Engineer: What is the starting design, and how does it sit?

Analyst: It is an antibody Fv against the plasmid stabilization system protein ParE from Desulfomicrobium. All structures and binding effects here come from computation, not measurement.

Engineer: The target sequence is: MLSIKWTPPARQDILEAAKHALEEDPAKAAKLAATIFKAVEQLALFPGSAPPGRIEGTRQLNLPKLPFVIVYKIGFTELHILRILHNSRHPGHQNVP

The starting Fv, numbered sequentially along each chain, is: VH: QVQLQQSRAELARPGASVKMSCKASGYTFTSYFMQWVKQRPGQALEWIGYIYPADGDTKNNQKFKDKATLTADKSSSTAYMQLSSLTSDDSAVYYCARSFADKDYWGQGTTLTVSS VL: DIVLTQSPAILSVTPGDSVSLSCRASQSIDNFLHWYQQRSHESPRLLITYATTRASGIPSRFSGNGSGTDFTLNINSVETEDFGMYFCQQNYSPPATFGGGTKLEIK

Folding the sequences together gives this model.
Amino acid sequence: MLSIKWTPPARQDILEAAKHALEEDPAKAAKLAATIFKAVEQLALFPGSAPPGRIEGTRQLNLPKLPFVIVYKIGFTELHILRILHNSRHPGHQNVP
Amino acid sequence: QVQLQQSRAELARPGASVKMSCKASGYTFTSYFMQWVKQRPGQALEWIGYIYPADGDTKNNQKFKDKATLTADKSSSTAYMQLSSLTSDDSAVYYCARSFADKDYWGQGTTLTVSS
Amino acid sequence: DIVLTQSPAILSVTPGDSVSLSCRASQSIDNFLHWYQQRSHESPRLLITYATTRASGIPSRFSGNGSGTDFTLNINSVETEDFGMYFCQQNYSPPATFGGGTKLEIK
């Protein structure tokens, strides 16, 4: 299982998503965060399980229950979480730091 | 000191079901996937699947989708595997395991013997 | 499913010999290939992770190389405690799969 490394943009992405969800209720924000953390753990366990992303050298995992995409890169012994992007806000514009 | 303590050896008849356990300690049980592995005598290891204890979500190897059912009890930090419709091919040692970066944690194994 | 093919099936050697065990993947798995040792009646023991990194507490006579599809485990100067089964395993994508094993036995 790879060590997980969150980039500063990815940390900010999850915070902004959680803030948006919190506007409805705290339980929704907590469930969103838990779902994303589970998905990142699954990627650390099987790093090649998601298809290549639009940006060379990246991969993207579409979350089945949430309108979010995890953009990541496989390092030698590390899984780099690059972005957590909302599908409807940034279709086709996935920034990588 | 991560430990995975598995239940005792099982003896069962063909057609029966058994449920074995894997009690975890030394880490946050709900935050990591638990994996299960089968080994028949003198044969290679086979990956059965995994469970995420926080929500009970599972993924099974296609070979085991109708054979093995994975569950977890968060309050006791225990993962379970139930094997159904037993045959002699199910006679094996079964391991629970949790991978870490440069170290794996394996249970001691539970031996299942299916005899007529 | 990603198939791992190990060769040879059996290596018969004398203590002090150096050996190489092969594992080939049916598709690229980057460096997500791990080597396990299993002695009789024991749980598997992780030797090499990420193709080349020795696991904690593993003697330096064990080394691994390769990436993509072709991987090698090397045992320099085999000791009597090294006899047993050796398996490669991939965790690139599910299902995780194991090779058929190489039995290292005394000549």

Analyst: The heavy chain covers a target helix running through Lys38, Glu41, Gln42 and Leu45. Both chains surround the target's Phe46 in the following loop, and the light chain also reaches the target's N-terminus and the region around Phe76.

Engineer: Is heavy-chain Ser99Glu a stronger or weaker candidate?

Analyst: Weaker, by prediction. Either side chain in this CDR-H3 position only grazes the target's Met1, so the added charge finds no partner. Heavy-chain Phe33 also loses its packing on the target's Lys38.

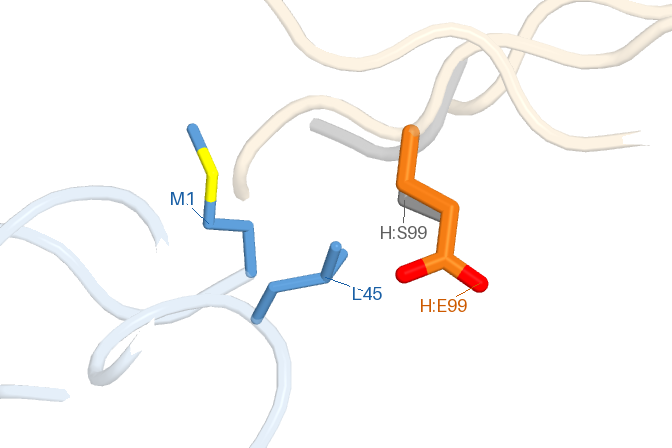
Heavy-chain Ser99Glu near the target's Met1 and Leu45, with the old side chain gray, the new one orange and target residues blue. Dashes in these pictures mark polar contacts in a single prediction; the text counts only contacts that most of the models share.

Engineer: Tighter or looser binding after light-chain Asn31Phe?

Analyst: Neither, in the model. This CDR-L1 asparagine rests against the target's Phe76 and hydrogen-bonds to its backbone. Phenylalanine instead packs on the target's Ile74, apparently an even trade.

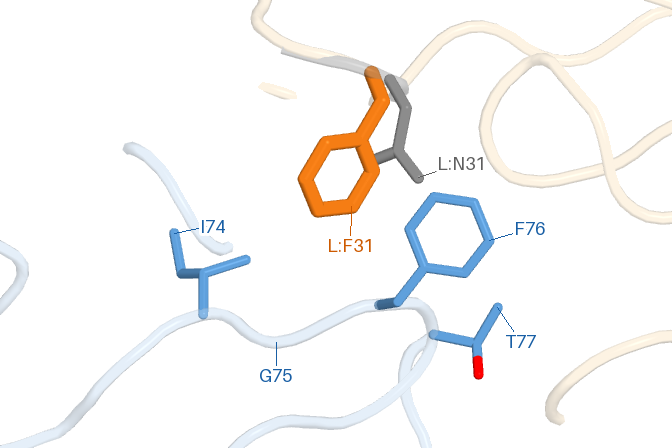
Light-chain Asn31Phe beside the target's Ile74, Phe76 and Thr77.

Engineer: Should heavy-chain Asp57Ile keep, gain or lose binding?

Analyst: It is expected to lose binding. Isoleucine in CDR-H2 still touches the target's Lys38 but cannot form aspartate's salt bridge, the likely cost. Heavy-chain Phe33 and Asp55 also stop packing on that lysine.

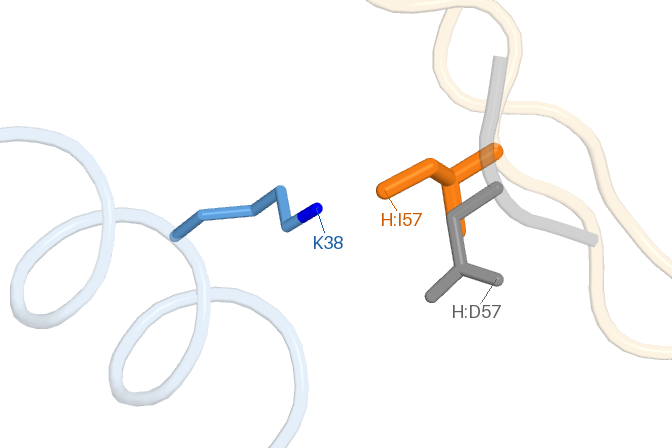
Heavy-chain Asp57Ile with the target's Lys38.

Engineer: Does heavy-chain Phe33Asp bind more or less avidly than the parent?

Analyst: Far less avidly, the prediction says. The CDR-H1 ring lies across the target's Lys38, Glu41, Gln42 and Leu45. With aspartate, no reliable binding arrangement emerges, so new contacts cannot be described. Replacing a broad hydrophobic surface with a negative charge near Glu41 is a plausible cause.

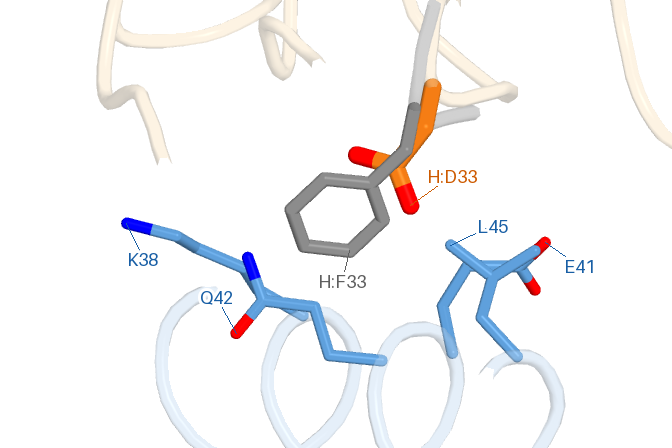
Heavy-chain Phe33Asp with the target's Lys38, Glu41, Gln42 and Leu45.

Engineer: Take heavy-chain Ser31Asp, Phe33His and Ser99Phe with light-chain Pro94Arg. Stronger or weaker?

Analyst: Weaker, as modelled. Heavy-chain His33 hydrogen-bonds to the target's Glu41 and Gln42 and keeps Leu45, but misses Lys38, while heavy-chain Tyr50 loses its bond to Gln42. Heavy-chain Asp31 and Phe99 only brush the target, and light-chain Arg94 packs on its Phe46 as proline does. No single swap can be blamed.

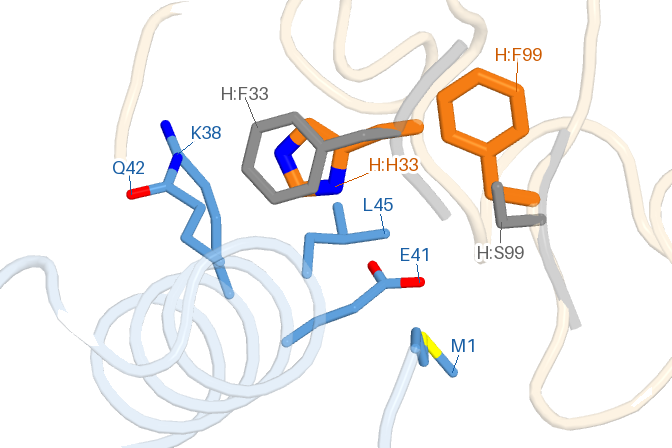
Heavy-chain Phe33His and Ser99Phe with the target's Met1, Lys38, Glu41, Gln42 and Leu45.

Engineer: Tighter or looser with heavy-chain Tyr50Thr?

Analyst: Looser, by computation. This CDR-H2 tyrosine hydrogen-bonds to the target's Gln42 and packs on Leu45 and Phe46. Threonine retains only Leu45, probably being too short to span the patch.

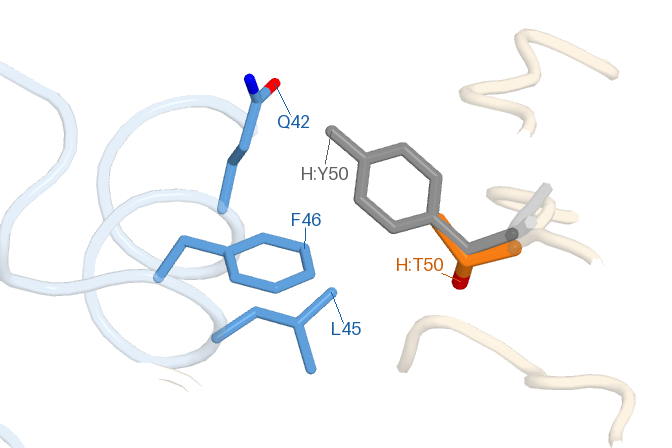
Heavy-chain Tyr50Thr with the target's Gln42, Leu45 and Phe46.

Engineer: Does heavy-chain Phe100Ser keep, gain or lose binding?

Analyst: It is predicted to gain, and becomes the parent. Both residues merely skim the target's Met1, but neighboring heavy-chain Ala101 now packs on the target's Ser3. Perhaps CDR-H3 settles better without a hydrophobic ring that has little to pack against.

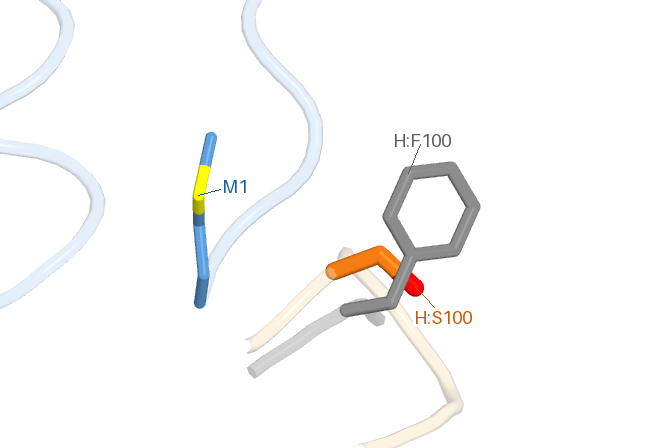
Heavy-chain Phe100Ser near the target's Met1.

Engineer: More or less avid binding with heavy-chain Tyr32His?

Analyst: More avid in the model, so this swap is carried forward too. In the current parent, this CDR-H1 tyrosine packs on the target's Met1. Histidine instead lies against the target's Glu41 and hydrogen-bonds to it, a natural pairing of a donor with a carboxylate. Heavy-chain Ser99 and Ser100 also gain hydrogen bonds to the Met1 backbone, which may share the credit.

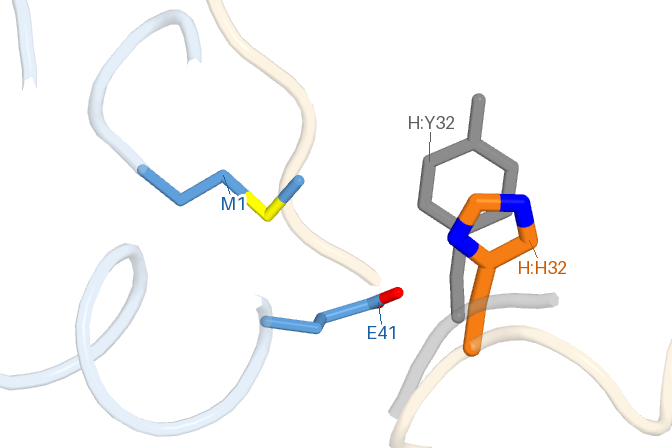
Heavy-chain Tyr32His with the target's Met1 and Glu41.

Engineer: Is light-chain Tyr92Gln a stronger or weaker candidate?

Analyst: Neither; it is predicted to be about equivalent. This CDR-L3 position keeps its backbone bond to the target's Gly48 but loses the packing there and the hydrogen bond to Arg59. Heavy-chain Ser99 also loses its bond to the target's Met1, and light-chain Phe32 leaves Leu2. The contacts do not explain why this costs so little.

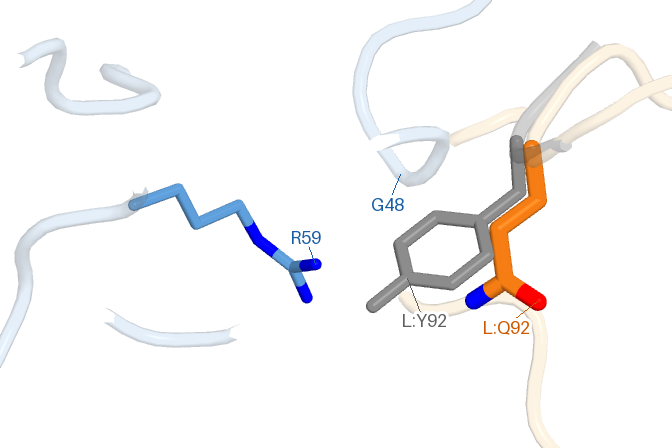
Light-chain Tyr92Gln with the target's Gly48 and Arg59.

Engineer: Tighter or looser after heavy-chain Tyr50Phe?

Analyst: Neither, really, as computed. The hydrogen bond to the target's Gln42 goes with the hydroxyl, but the ring packs on Gln42, Leu45 and Phe46. Set beside the threonine design, this suggests the ring matters more than the bond.

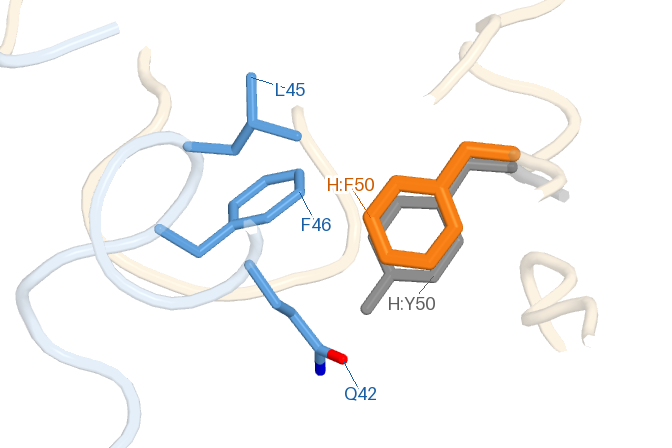
Heavy-chain Tyr50Phe with the target's Gln42, Leu45 and Phe46.

Engineer: Is heavy-chain Ser31Leu expected to keep, gain or lose binding?

Analyst: It is expected to keep it. Serine and leucine alike hardly reach the target's Glu41 from this edge of CDR-H1, so the extra hydrophobic surface seems to go unused.

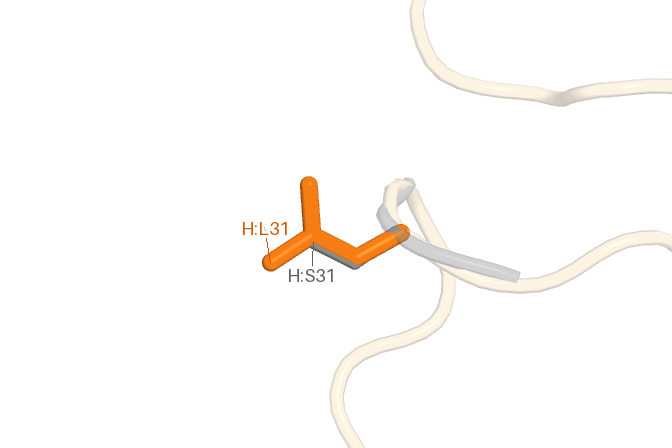
Heavy-chain Ser31Leu, with no target residue close enough to be drawn.

Engineer: Does light-chain Phe32Ile bind more or less avidly?

Analyst: More avidly, by prediction, making it the new parent. The CDR-L1 phenylalanine contacts the target's Leu2, Pro47 and Ile74, whereas isoleucine keeps only Pro47. However, light-chain Tyr50 gains packing on the target's Met1. The smaller hydrophobic side chain may let its neighbors fit better.

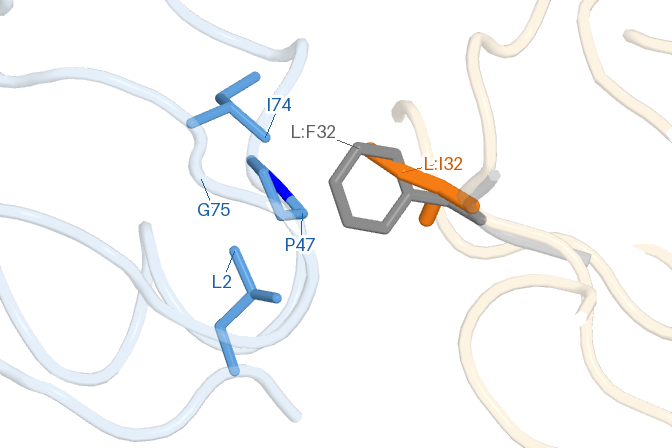
Light-chain Phe32Ile with the target's Leu2, Pro47 and Ile74.

Engineer: What about heavy-chain Ala54Gly and Ala101Ser with light-chain Asp30Ile and Ser93Thr: stronger or weaker?

Analyst: Stronger, the model indicates, and all four are carried forward. Light-chain Thr93 packs on the target's Gly48, which serine only grazes, and light-chain Ile30 comes just within reach of Ile74. Heavy-chain Ser101 rests on the target's Ser3 as alanine does, and heavy-chain position 54 makes no lasting contact either way. The gain cannot be assigned to one swap.

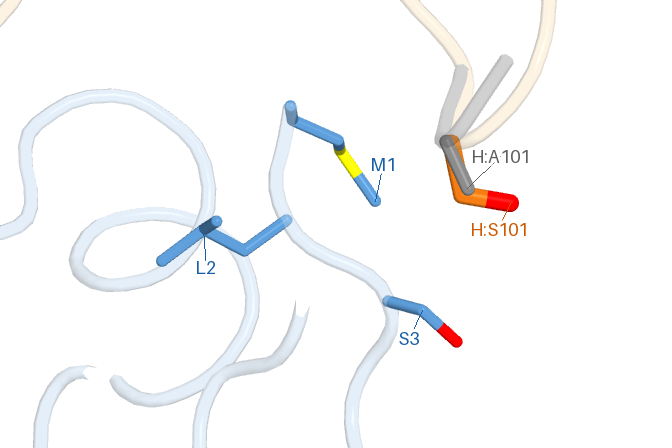
Heavy-chain Ala101Ser with the target's Met1, Leu2 and Ser3.

Engineer: Tighter or looser after heavy-chain Ser101Gln?

Analyst: About the same, as modelled. Glutamine keeps the packing on the target's Ser3 and adds a hydrogen bond. That bond may do little more than replace one to water.

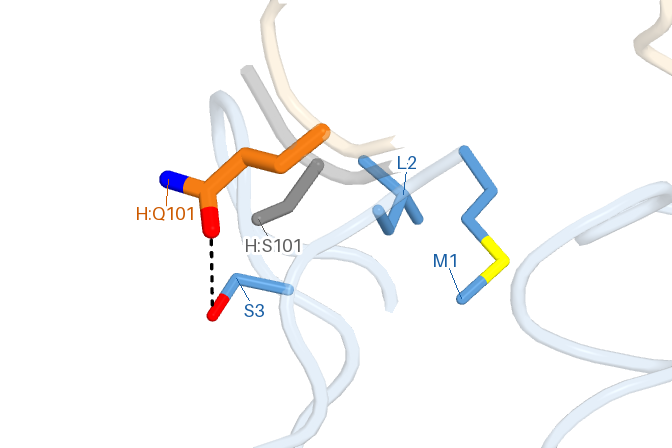
Heavy-chain Ser101Gln with the target's Met1, Leu2 and Ser3.

Engineer: Should heavy-chain Ser100His keep, gain or lose binding?

Analyst: The prediction is that it keeps it. Position 100 loses its backbone bond to the target's Met1, but heavy-chain Ser101 takes that over and trades its packing on the target's Ser3 for a hydrogen bond. Since histidine is tolerated, bulk alone probably does not explain the earlier gain from replacing phenylalanine.

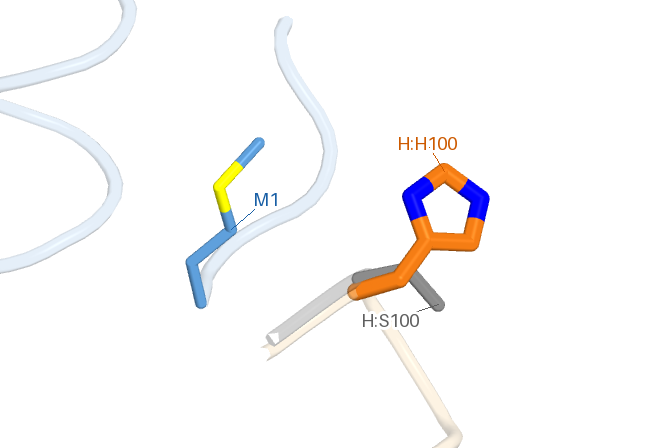
Heavy-chain Ser100His near the target's Met1.

Engineer: More or less avid with heavy-chain His32Lys and Tyr52Glu plus light-chain Tyr50Trp and Tyr92Asp?

Analyst: Much less avid, by computation. Heavy-chain Lys32 loses the target's Glu41 despite their opposite charges. Light-chain Trp50 still packs on the target's Leu2 and Thr77 but loses Met1 and the backbone bonds to the N-terminus. Light-chain Asp92 keeps only its backbone bond to the target's Gly48, losing Arg59.

Heavy-chain Glu52 stays on the target's Lys38 and bonds to Gln42, but heavy-chain Tyr50 loses its own Gln42 bond, and heavy-chain Phe33 and Asp55 stop packing on Lys38. The damage is widespread, with no one swap isolated.

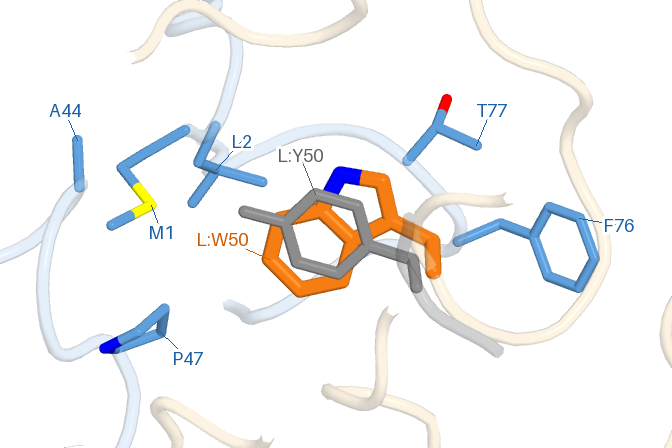
Light-chain Tyr50Trp with the target's Met1, Leu2, Pro47, Phe76 and Thr77.

Engineer: Which design is best overall?

Analyst: The one combining heavy-chain Tyr32His, Ala54Gly, Phe100Ser and Ala101Ser with light-chain Asp30Ile, Phe32Ile and Ser93Thr. It is predicted to bind far better than the start, with a confidently modelled interface.

Its sequence is: VH: QVQLQQSRAELARPGASVKMSCKASGYTFTSHFMQWVKQRPGQALEWIGYIYPGDGDTKNNQKFKDKATLTADKSSSTAYMQLSSLTSDDSAVYYCARSSSDKDYWGQGTTLTVSS VL: DIVLTQSPAILSVTPGDSVSLSCRASQSIINILHWYQQRSHESPRLLITYATTRASGIPSRFSGNGSGTDFTLNINSVETEDFGMYFCQQNYTPPATFGGGTKLEIK

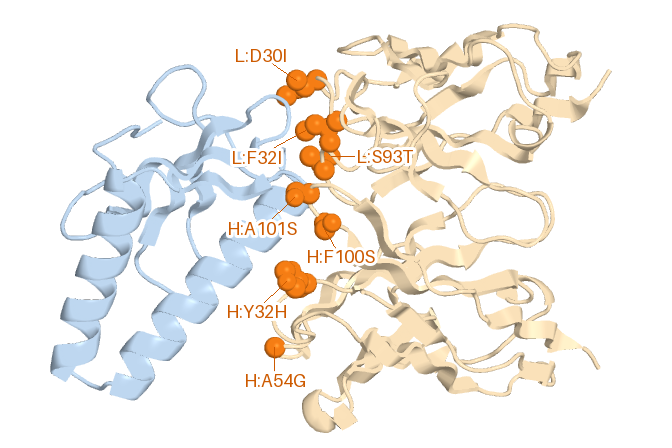
The final complex, with the target pale blue, the binder pale orange and side chains that differ from the start as orange spheres.

Engineer: What does this target want from a binder?

Analyst: Along its helix, the predictions favor phenylalanine at heavy-chain 33, an aromatic ring at heavy-chain 50, histidine at heavy-chain 32 facing Glu41, and aspartate at heavy-chain 57 pairing with Lys38 alongside heavy-chain Asp55. The target's Phe46 stays enclosed by heavy-chain Trp47 and Tyr50 and light-chain Asn91, Pro94 and Ala96.

At the target's N-terminus, they favor a polar residue at heavy-chain 100 and backbone hydrogen bonds from CDR-H3 and light-chain Tyr50, though that tyrosine is never swapped alone. Against the target's Pro47, isoleucine is preferred to phenylalanine at light-chain 32. Heavy-chain 31 and 101 and light-chain 31 and 92 tolerate the single swaps tried.

The predictions argue against acids at heavy-chain 33 or 99, losing the ring at heavy-chain 50, and breaking the salt bridge from heavy-chain Asp57 to the target's Lys38.